# Reading a minibinder's interface with an N-acetyltransferase domain

A glutamate projects from a strand of the target, an N-acetyltransferase domain-containing protein, placing a negative charge in a site that also offers hydrophobic helices and acidic loops. Across this site lies a 64-residue minibinder with two helices. Nothing here has been tested at the bench: the structures and all effects on binding are a model's predictions.

Target sequence: MTALPHNASNSTPTMSDVQTDHWIDPLKDGTHVLIRPLEAKDREREFAFIKNLSSESRHFRFLCSITEPGNALMNQLMAVNSPQQMAYVALFMDGGHLIEIGVARYASAEGDTQCESAVVVADQWQNKGLGKRLMQHLIDAARLNGFESMMSMDSAVNTHMRGLALELGFDSHRDPLDATQVVYRLALN

Starting binder: MRKITKANRNMIAVLRLELFADLSYYYRLMRENAKSGDEEIMRRLERELDSVRRYYLSRISALQ

This is the structural model for those sequences.
């Protein structure tokens, strides 16, 4: 009898073997949130997310709207779903409705091995680890899409970003052209 | 450690989203123009993107 060496696997494929692009993540306070790629159906959620921020700040991008985002801004923020432009949205179920509470994004030019990222978390959802969760999913997507590094810039006095960057393993240096800014860089390979 | 008002934190969040919308727009234009191989157009887009980035980051820094 000729026996072939083999590892007879007693395991069967499980649902964990199916690649997924959505997660239910616990925050530091035990709250669970859904994180997934931003999709066209989220336009109203993204609009409400920004409107709530801008109504308190009374900000104008072009002095055209003080209380809500314009269509040009919304169209650009919703132009995702490619290896060069990805966004992950965090959603919380509130009273039977999913609301957007944070978003992480990256974009790149053609042929670049570096992407540029940003993360925004609603004020009442900060300091719960949400930014880290969003950024980790975004980083994983950037690695899968073949980027060699991720970069972000922020104010030198932003201690929240500095702490988050440290937790995620980014290196940092002051921008040589403007010492009030810090360049954060993460090697992805 | 500086204390920032809620209104300023929300303003900063809006500015970050607007900055990223512009970054995405310029990166897309750079991708569309990469096919032509026109290095002057690409350098112009990079300069415009850098100007936009400096504008928003300066505004964000002033609120902190």
């Amino acid at each position: 009898m000729t026996a072939l060496p083999h590892n007879a696997s007693n395991s069967t494929p499980t649902m964990s073997d199916v690649q997924t692009d959505h997660w239910i993540d616990p925050l530091k306070d035990g709250t669970h949130v859904l994180i997934r790629p931003l999709e066209a159906k989220d336009r109203e959620r993204e609009f409400a997310f920004i409107k709530n921020l801008s109504s308190e700040s009374r900000h104008f991008r072009f002095l055209c709207s003080i209380t809500e985002p314009g269509n040009a801004l919304m169209n650009q923020l919703m132009a995702v779903n490619s290896p060069q432009q990805m966004a992950y949205v965090a959603l919380f179920m509130d009273g039977g409705h999913l609301i957007e509470i944070g978003v992480a994004r990256y974009a790149s030019a053609e042929g670049d091995t570096q992407c540029e990222s940003a993360v925004v978390v609603a004020d009442q959802w900060q300091n719960k680890g949400l930014g880290k969760r969003l950024m980790q999913h975004l980083i994983d997507a950037a690695r899968l899409n073949g980027f060699e590094s991720m970069m972000s810039m922020d104010s030198a006095v932003n201690t929240h970003m500095r702490g988050l960057a440290l937790e995620l393993g980014f290196d940092s240096h002051r921008d040589p052209l403007d010492a009030t800014q810090v360049v954060y860089r993460l090697a992805l390979n | 450690m500086r204390k920032i008002t809620k209104a300023n934190r929300n303003m900063i969040a809006v500015l970050r989203l607007e900055l990223f919308a512009d970054l995405s727009y310029y990166y897309r234009l750079m991708r569309e123009n990469a096919k032509s191989g026109d290095e002057e157009i690409m350098r112009r887009l990079e300069r415009e993107l850098d100007s936009v980035r400096r504008y928003y980051l300066s505004r964000i820094s002033a609120l902190q």

Each variant carries mutations in the binder and is compared with its parent, the current lead, which at first is the starting design.

## Polar contacts along both helices

Q: Binder Lys6 forms a salt bridge with target Glu56, while binder Asn10 and Tyr25 rest against target Leu53 and Gln76, respectively. Binder Arg53 pairs with target Glu116 and lies against target Met153. What follows from combining p.Lys6Tyr, p.Asn10Ser, p.Tyr25Asn and p.Arg53Ile?

A: Computed binding goes down sharply, and the variant is discarded. The model cannot place it reliably on the target. Removing charged partners of the target's glutamates is a plausible cause, but this variant cannot single out any mutation.

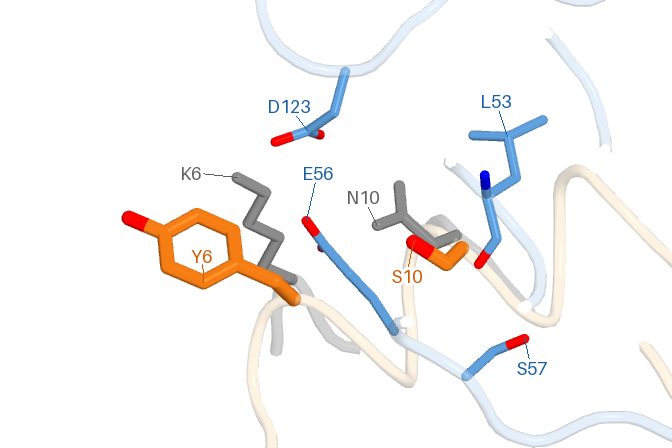
Mutations p.Asn10Ser and p.Lys6Tyr are overlaid on the earlier pose near target Leu53, Glu56, Ser57 and Asp123, with old side chains gray, new ones orange and target residues blue. Each close-up shows one of several predicted models, with close polar atoms joined by dashes; the text goes by what most predictions agree on, which may be fewer bonds.

Q: Besides Lys6 and its salt bridge, the binder has Glu18 against target Leu73, and Ser58 grazing target Gln181. Its Tyr27 covers target Ala107, Ser108 and Ala109 and hydrogen-bonds to target Glu116. How does it fare with p.Lys6His, p.Glu18Met, p.Tyr27Ile and p.Ser58Gly?

A: The set is predicted to be strongly deleterious, so the starting design stays. No dependable bound arrangement emerges. A lost aromatic ring, a weakened charge pair or a helix loosened by glycine could each contribute.

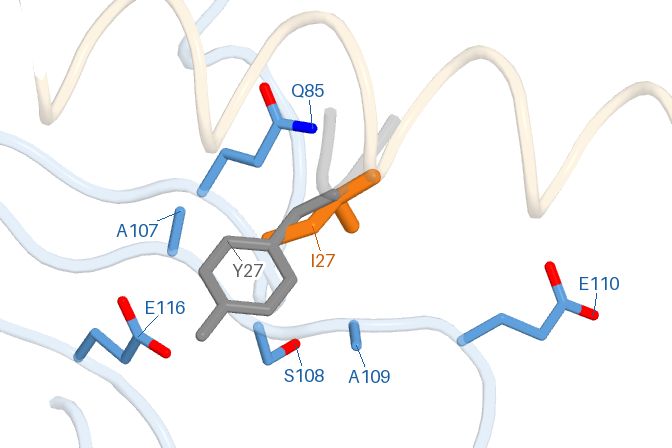
Mutation p.Tyr27Ile is shown with target Gln85, Ala107 to Glu110, and Glu116.

Q: Binder Arg53, on the second helix, offers its charge to target Glu116 and contacts target Met153. What does p.Arg53Ala do alone?

A: It is predicted to diminish binding greatly and is dropped. This single mutation leaves the binder's placement uncertain, suggesting that arginine's reach and charge anchor it to the target's strands.

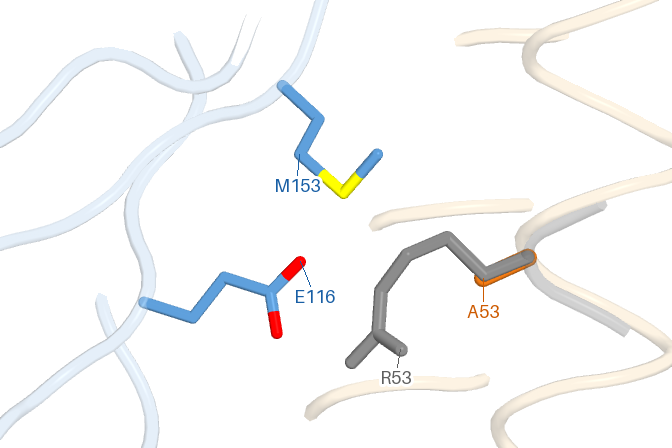
Mutation p.Arg53Ala is overlaid on the earlier pose beside target Glu116 and Met153.

## Small residues on the first helix

Q: Binder Ser24 only brushes target Gln85 and Ala107. What happens when p.Ser24Ala removes its hydroxyl?

A: The modelled interface improves, making this variant the current lead. Ala24 lightly touches the same residues and target Gln76. Binder Arg31 loses its hydrogen bond and packing with target Gln85, and binder Phe20 loses contact with target Ser117. The contacts do not explain the gain, though alanine's preference for helices might.

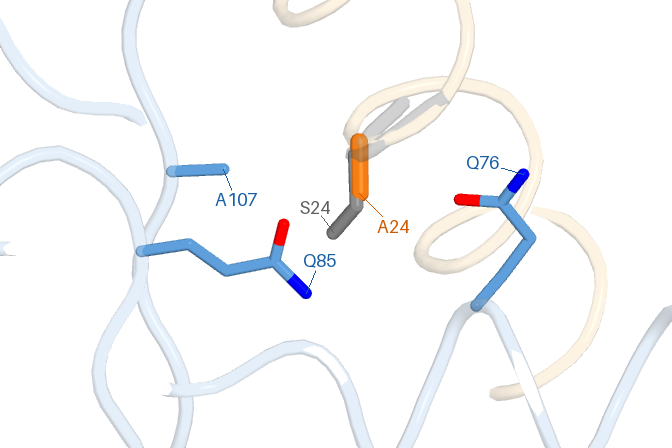
Mutation p.Ser24Ala appears among target Gln76, Gln85 and Ala107.

Q: Binder Ala13 sits against target Leu53. What is the effect of p.Ala13Pro?

A: It is heavily disfavored by the calculation and is not kept. Proline still meets target Leu53, but binder Asn10 no longer does, and binder Arg9 loses its salt bridge to target Asp123. Proline lacks the backbone hydrogen that a helix uses for bonding, so it probably distorts this stretch.

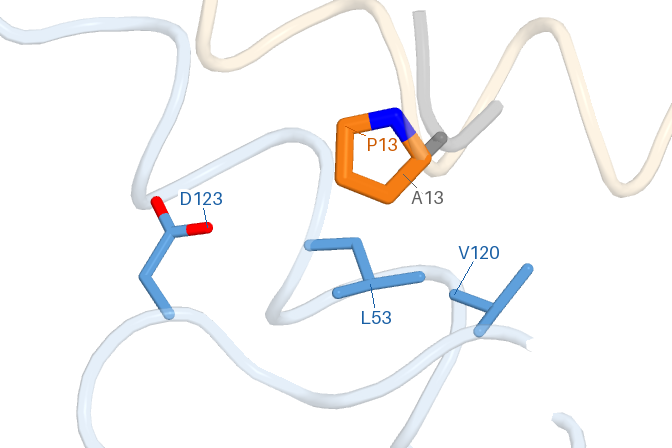
Mutation p.Ala13Pro is drawn with target Leu53, Val120 and Asp123.

Q: What if p.Ala13Gly instead removes the methyl group that meets target Leu53?

A: Computed binding goes up, and Gly13 joins Ala24 in the current lead. Glycine only skims target Leu53 and Val120. Binder Lys6 gains contact with target Asp123, binder Met30 shifts from target Ala109 to Glu110, and binder Glu46 comes near that same glutamate. Binder Tyr27 and Arg31 lose some packing. The binder may be settling differently, but no contact clearly accounts for the benefit.

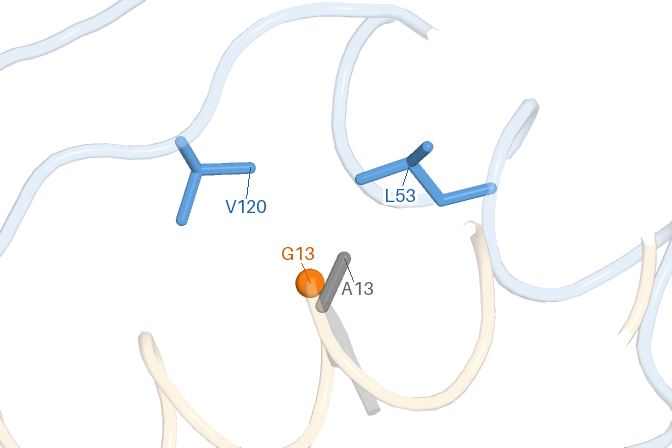
Mutation p.Ala13Gly is shown beside target Leu53 and Val120.

## Along the rim

Q: Binder Arg59, late in the second helix, makes only glancing contact with target Arg61. How does p.Arg59Lys compare?

A: It is predicted to be neutral, and the current lead stands. Lysine makes no consistent contact with the target, as seems reasonable for a charge-preserving swap at the edge.

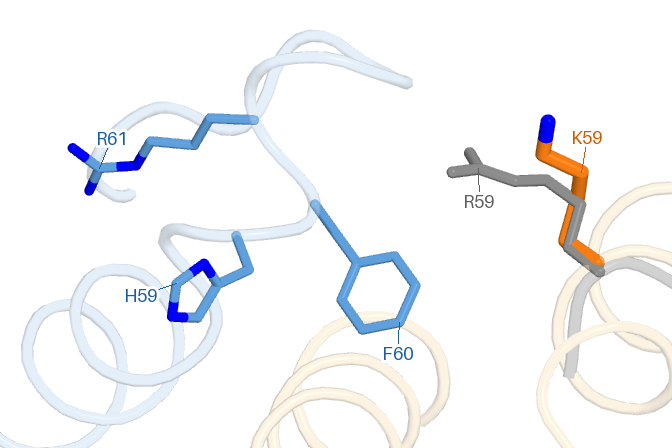
Mutation p.Arg59Lys appears with target His59, Phe60 and Arg61.

Q: In the current lead, binder Asn10 touches target Leu53 and hydrogen-bonds to target Glu56. What comes of p.Asn10Asp?

A: Computed binding holds about level, and asparagine stays. Aspartate keeps the leucine contact but gives up the hydrogen bond and puts a negative charge near target Glu56 and Asp123. Surrounding water may soften that repulsion.

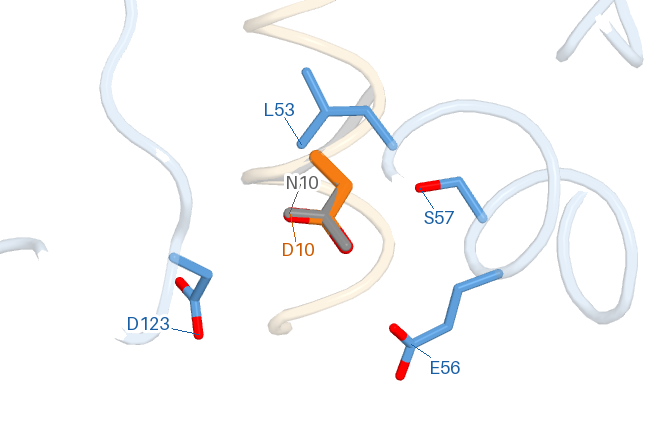
Mutation p.Asn10Asp is drawn near target Leu53, Glu56, Ser57 and Asp123.

Q: Binder Tyr25 leans on target Gln76. What does p.Tyr25Glu change?

A: The calculation has no real preference, so the variant is set aside. Glutamate hardly reaches target Gln76, and binder Arg16, Leu23 and Met30 lose packing against target Val120, Glu116 and Glu110, respectively. The ring at position 25 appears dispensable.

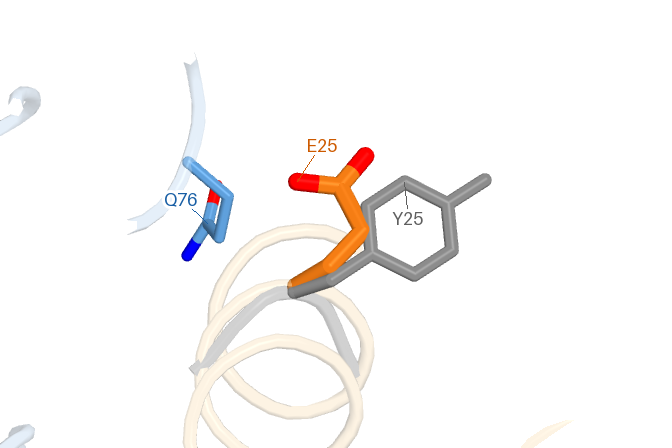
Mutation p.Tyr25Glu is shown next to target Gln76.

## Around target Glu110, Glu116 and Leu53

Q: Binder Tyr27 now lies against target Ser108, Ala109 and Glu116, hydrogen-bonding to the last. What happens with p.Tyr27Phe?

A: The modelled interface deteriorates, and tyrosine is retained. Phenylalanine covers target Ala107 to Ala109 but cannot make the hydrogen bond. Contacts around target Glu110 rearrange, and binder Arg53 slips off target Met153. Since only a hydroxyl is removed, its bond to target Glu116 probably matters.

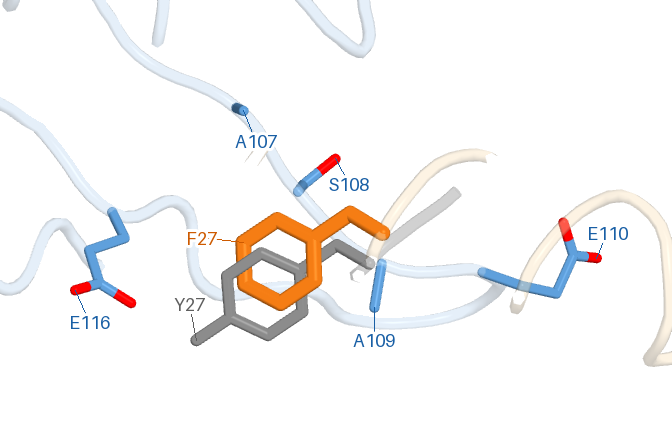
Mutation p.Tyr27Phe appears with target Ala107 to Glu110 and Glu116.

Q: Binder Val14 touches target Leu53 and Ser54, and binder Tyr25 touches target Gln76. On the binder's second helix, Glu46 sits near target Glu110, while Ser51 has no lasting partner. What results from p.Val14Leu, p.Tyr25Glu, p.Glu46Arg and p.Ser51Gly together?

A: The combination is predicted to boost binding, and all four mutations enter the current lead. Arg46 lies against target Glu110 and forms a salt bridge with it. Leu14 keeps valine's partners, Glu25 grazes target Gln76, and Gly51 stays out of steady contact. Binder Arg16 and Tyr27 lose some packing. Turning repulsion into attraction at position 46 is an appealing explanation, but no variant isolates it.

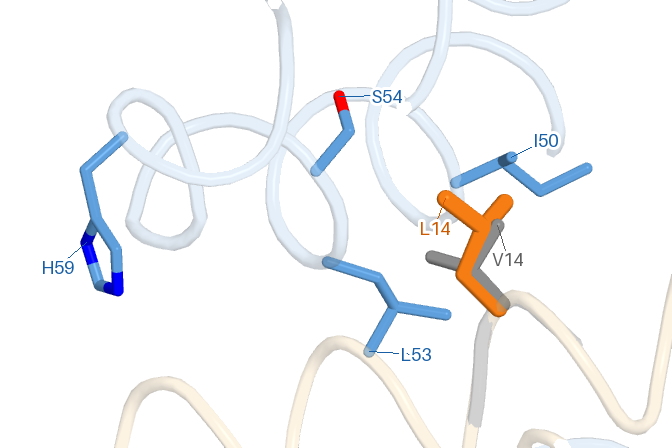
Mutation p.Val14Leu is drawn with target Ile50, Leu53, Ser54 and His59.

Q: Binder Arg53 still pairs with target Glu116 and touches target Met153. How does p.Arg53Leu fare?

A: Computed binding goes down steeply, so arginine remains. The model finds no trustworthy placement for the variant. Leucine might suit a methionine neighbor, but, like alanine and isoleucine earlier, it offers a glutamate no charge. Hydrophobic bulk apparently cannot replace the salt bridge.

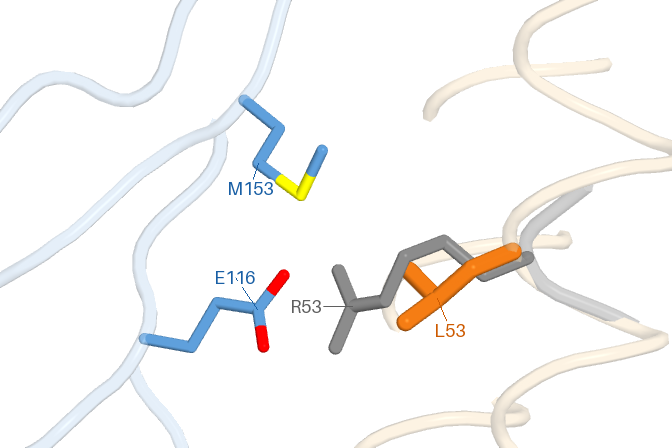
Mutation p.Arg53Leu is overlaid on the earlier pose near target Glu116 and Met153.

Q: Binder Gly13 makes only faint contact with target Leu53 and Val120. What does a long side chain do there, in p.Gly13Met?

A: The mutation is predicted to be neutral, and glycine is kept. Methionine nestles against target Leu53, Val120 and Asp123, while binder Lys6 loses its contact with that aspartate. There is evidently room here, so proline's earlier penalty more likely reflects backbone geometry than size.

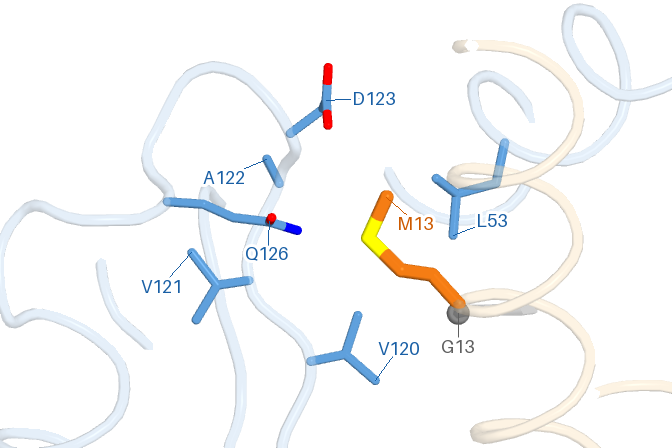
Mutation p.Gly13Met is shown among target Leu53, Val120 to Asp123, and Gln126.

Q: Binder Met30 rests on target Glu110. What follows from p.Met30Arg?

A: It is disfavored by the calculation and left behind. Arg30 scarcely touches the glutamate and forms no salt bridge. Binder Arg31 and Arg46 lose packing against target Asp112 and Glu110, respectively. Another positive charge may crowd the arginines already serving this loop.

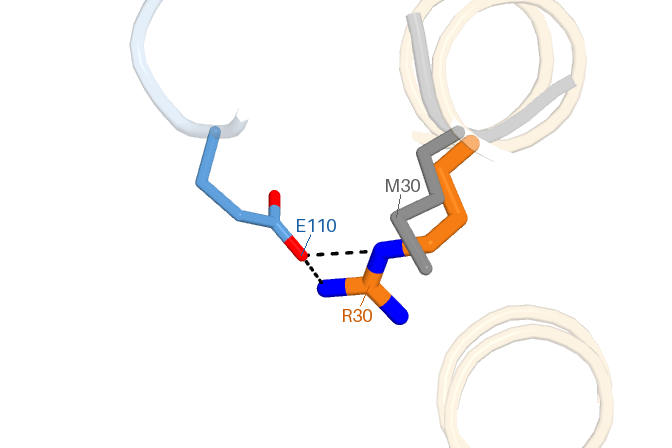
Mutation p.Met30Arg appears beside target Glu110.

Q: Binder Leu23 just brushes target Glu116. What is the effect of p.Leu23Lys?

A: The modelled interface deteriorates markedly, and leucine stays. Lysine does form a salt bridge with target Glu116, but binder Arg53 loses contact with target Met153, and binder Arg31 loses its packing and salt bridge with target Asp112. The lysine may compete with Arg53 for the glutamate and shift the binder.

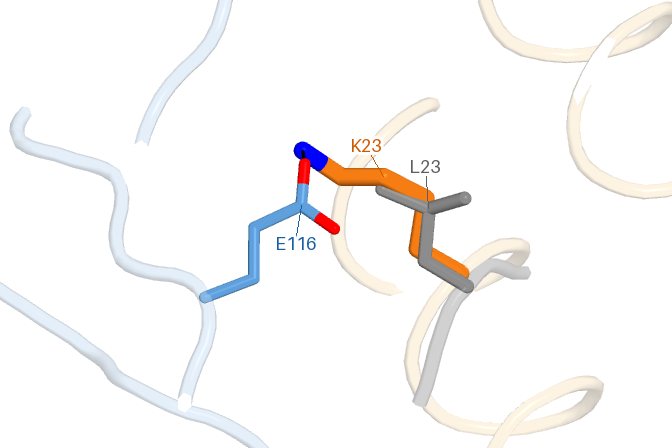
Mutation p.Leu23Lys is drawn with target Glu116.

## The whole interface

The best design carries p.Ala13Gly, p.Val14Leu, p.Ser24Ala, p.Tyr25Glu, p.Glu46Arg and p.Ser51Gly. Its predicted binding is far better than the starting design's, and its interface is modelled with confidence.

Final binder: MRKITKANRNMIGLLRLELFADLAEYYRLMRENAKSGDEEIMRRLRRELDGVRRYYLSRISALQ

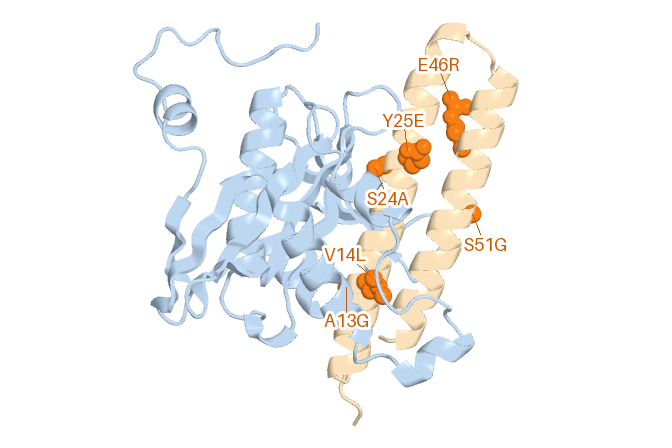
The final complex shows the target in pale blue and the binder in pale orange, with side chains that differ from the start as orange spheres.

The predictions favor a binder that meets target Glu116 with arginine at position 53 and a tyrosine hydroxyl at 27. At the target's acidic loop, the preferred design pairs binder Arg46 with Glu110 and binder Arg31 with Asp112, keeping methionine at 30. Binder Lys6, Arg9 and Arg16 similarly complement target Glu56, Asp123 and Asp154.

The modelled hydrophobic contacts put binder Leu14 on target Leu53, binder Leu17 on target Phe49, Ile50 and Val120, and binder Phe20 and Leu57 on the target's strands, although positions 17, 20 and 57 are never varied. The calculation favors alanine at binder position 24 and glycine or methionine at 13, and tolerates the single mutations tried at 10, 25 and 59. It argues against proline at 13, a nonpolar residue at 53, losing the hydroxyl at 27, and adding positive charge at 23 or 30, where the nearby target glutamates already have partners.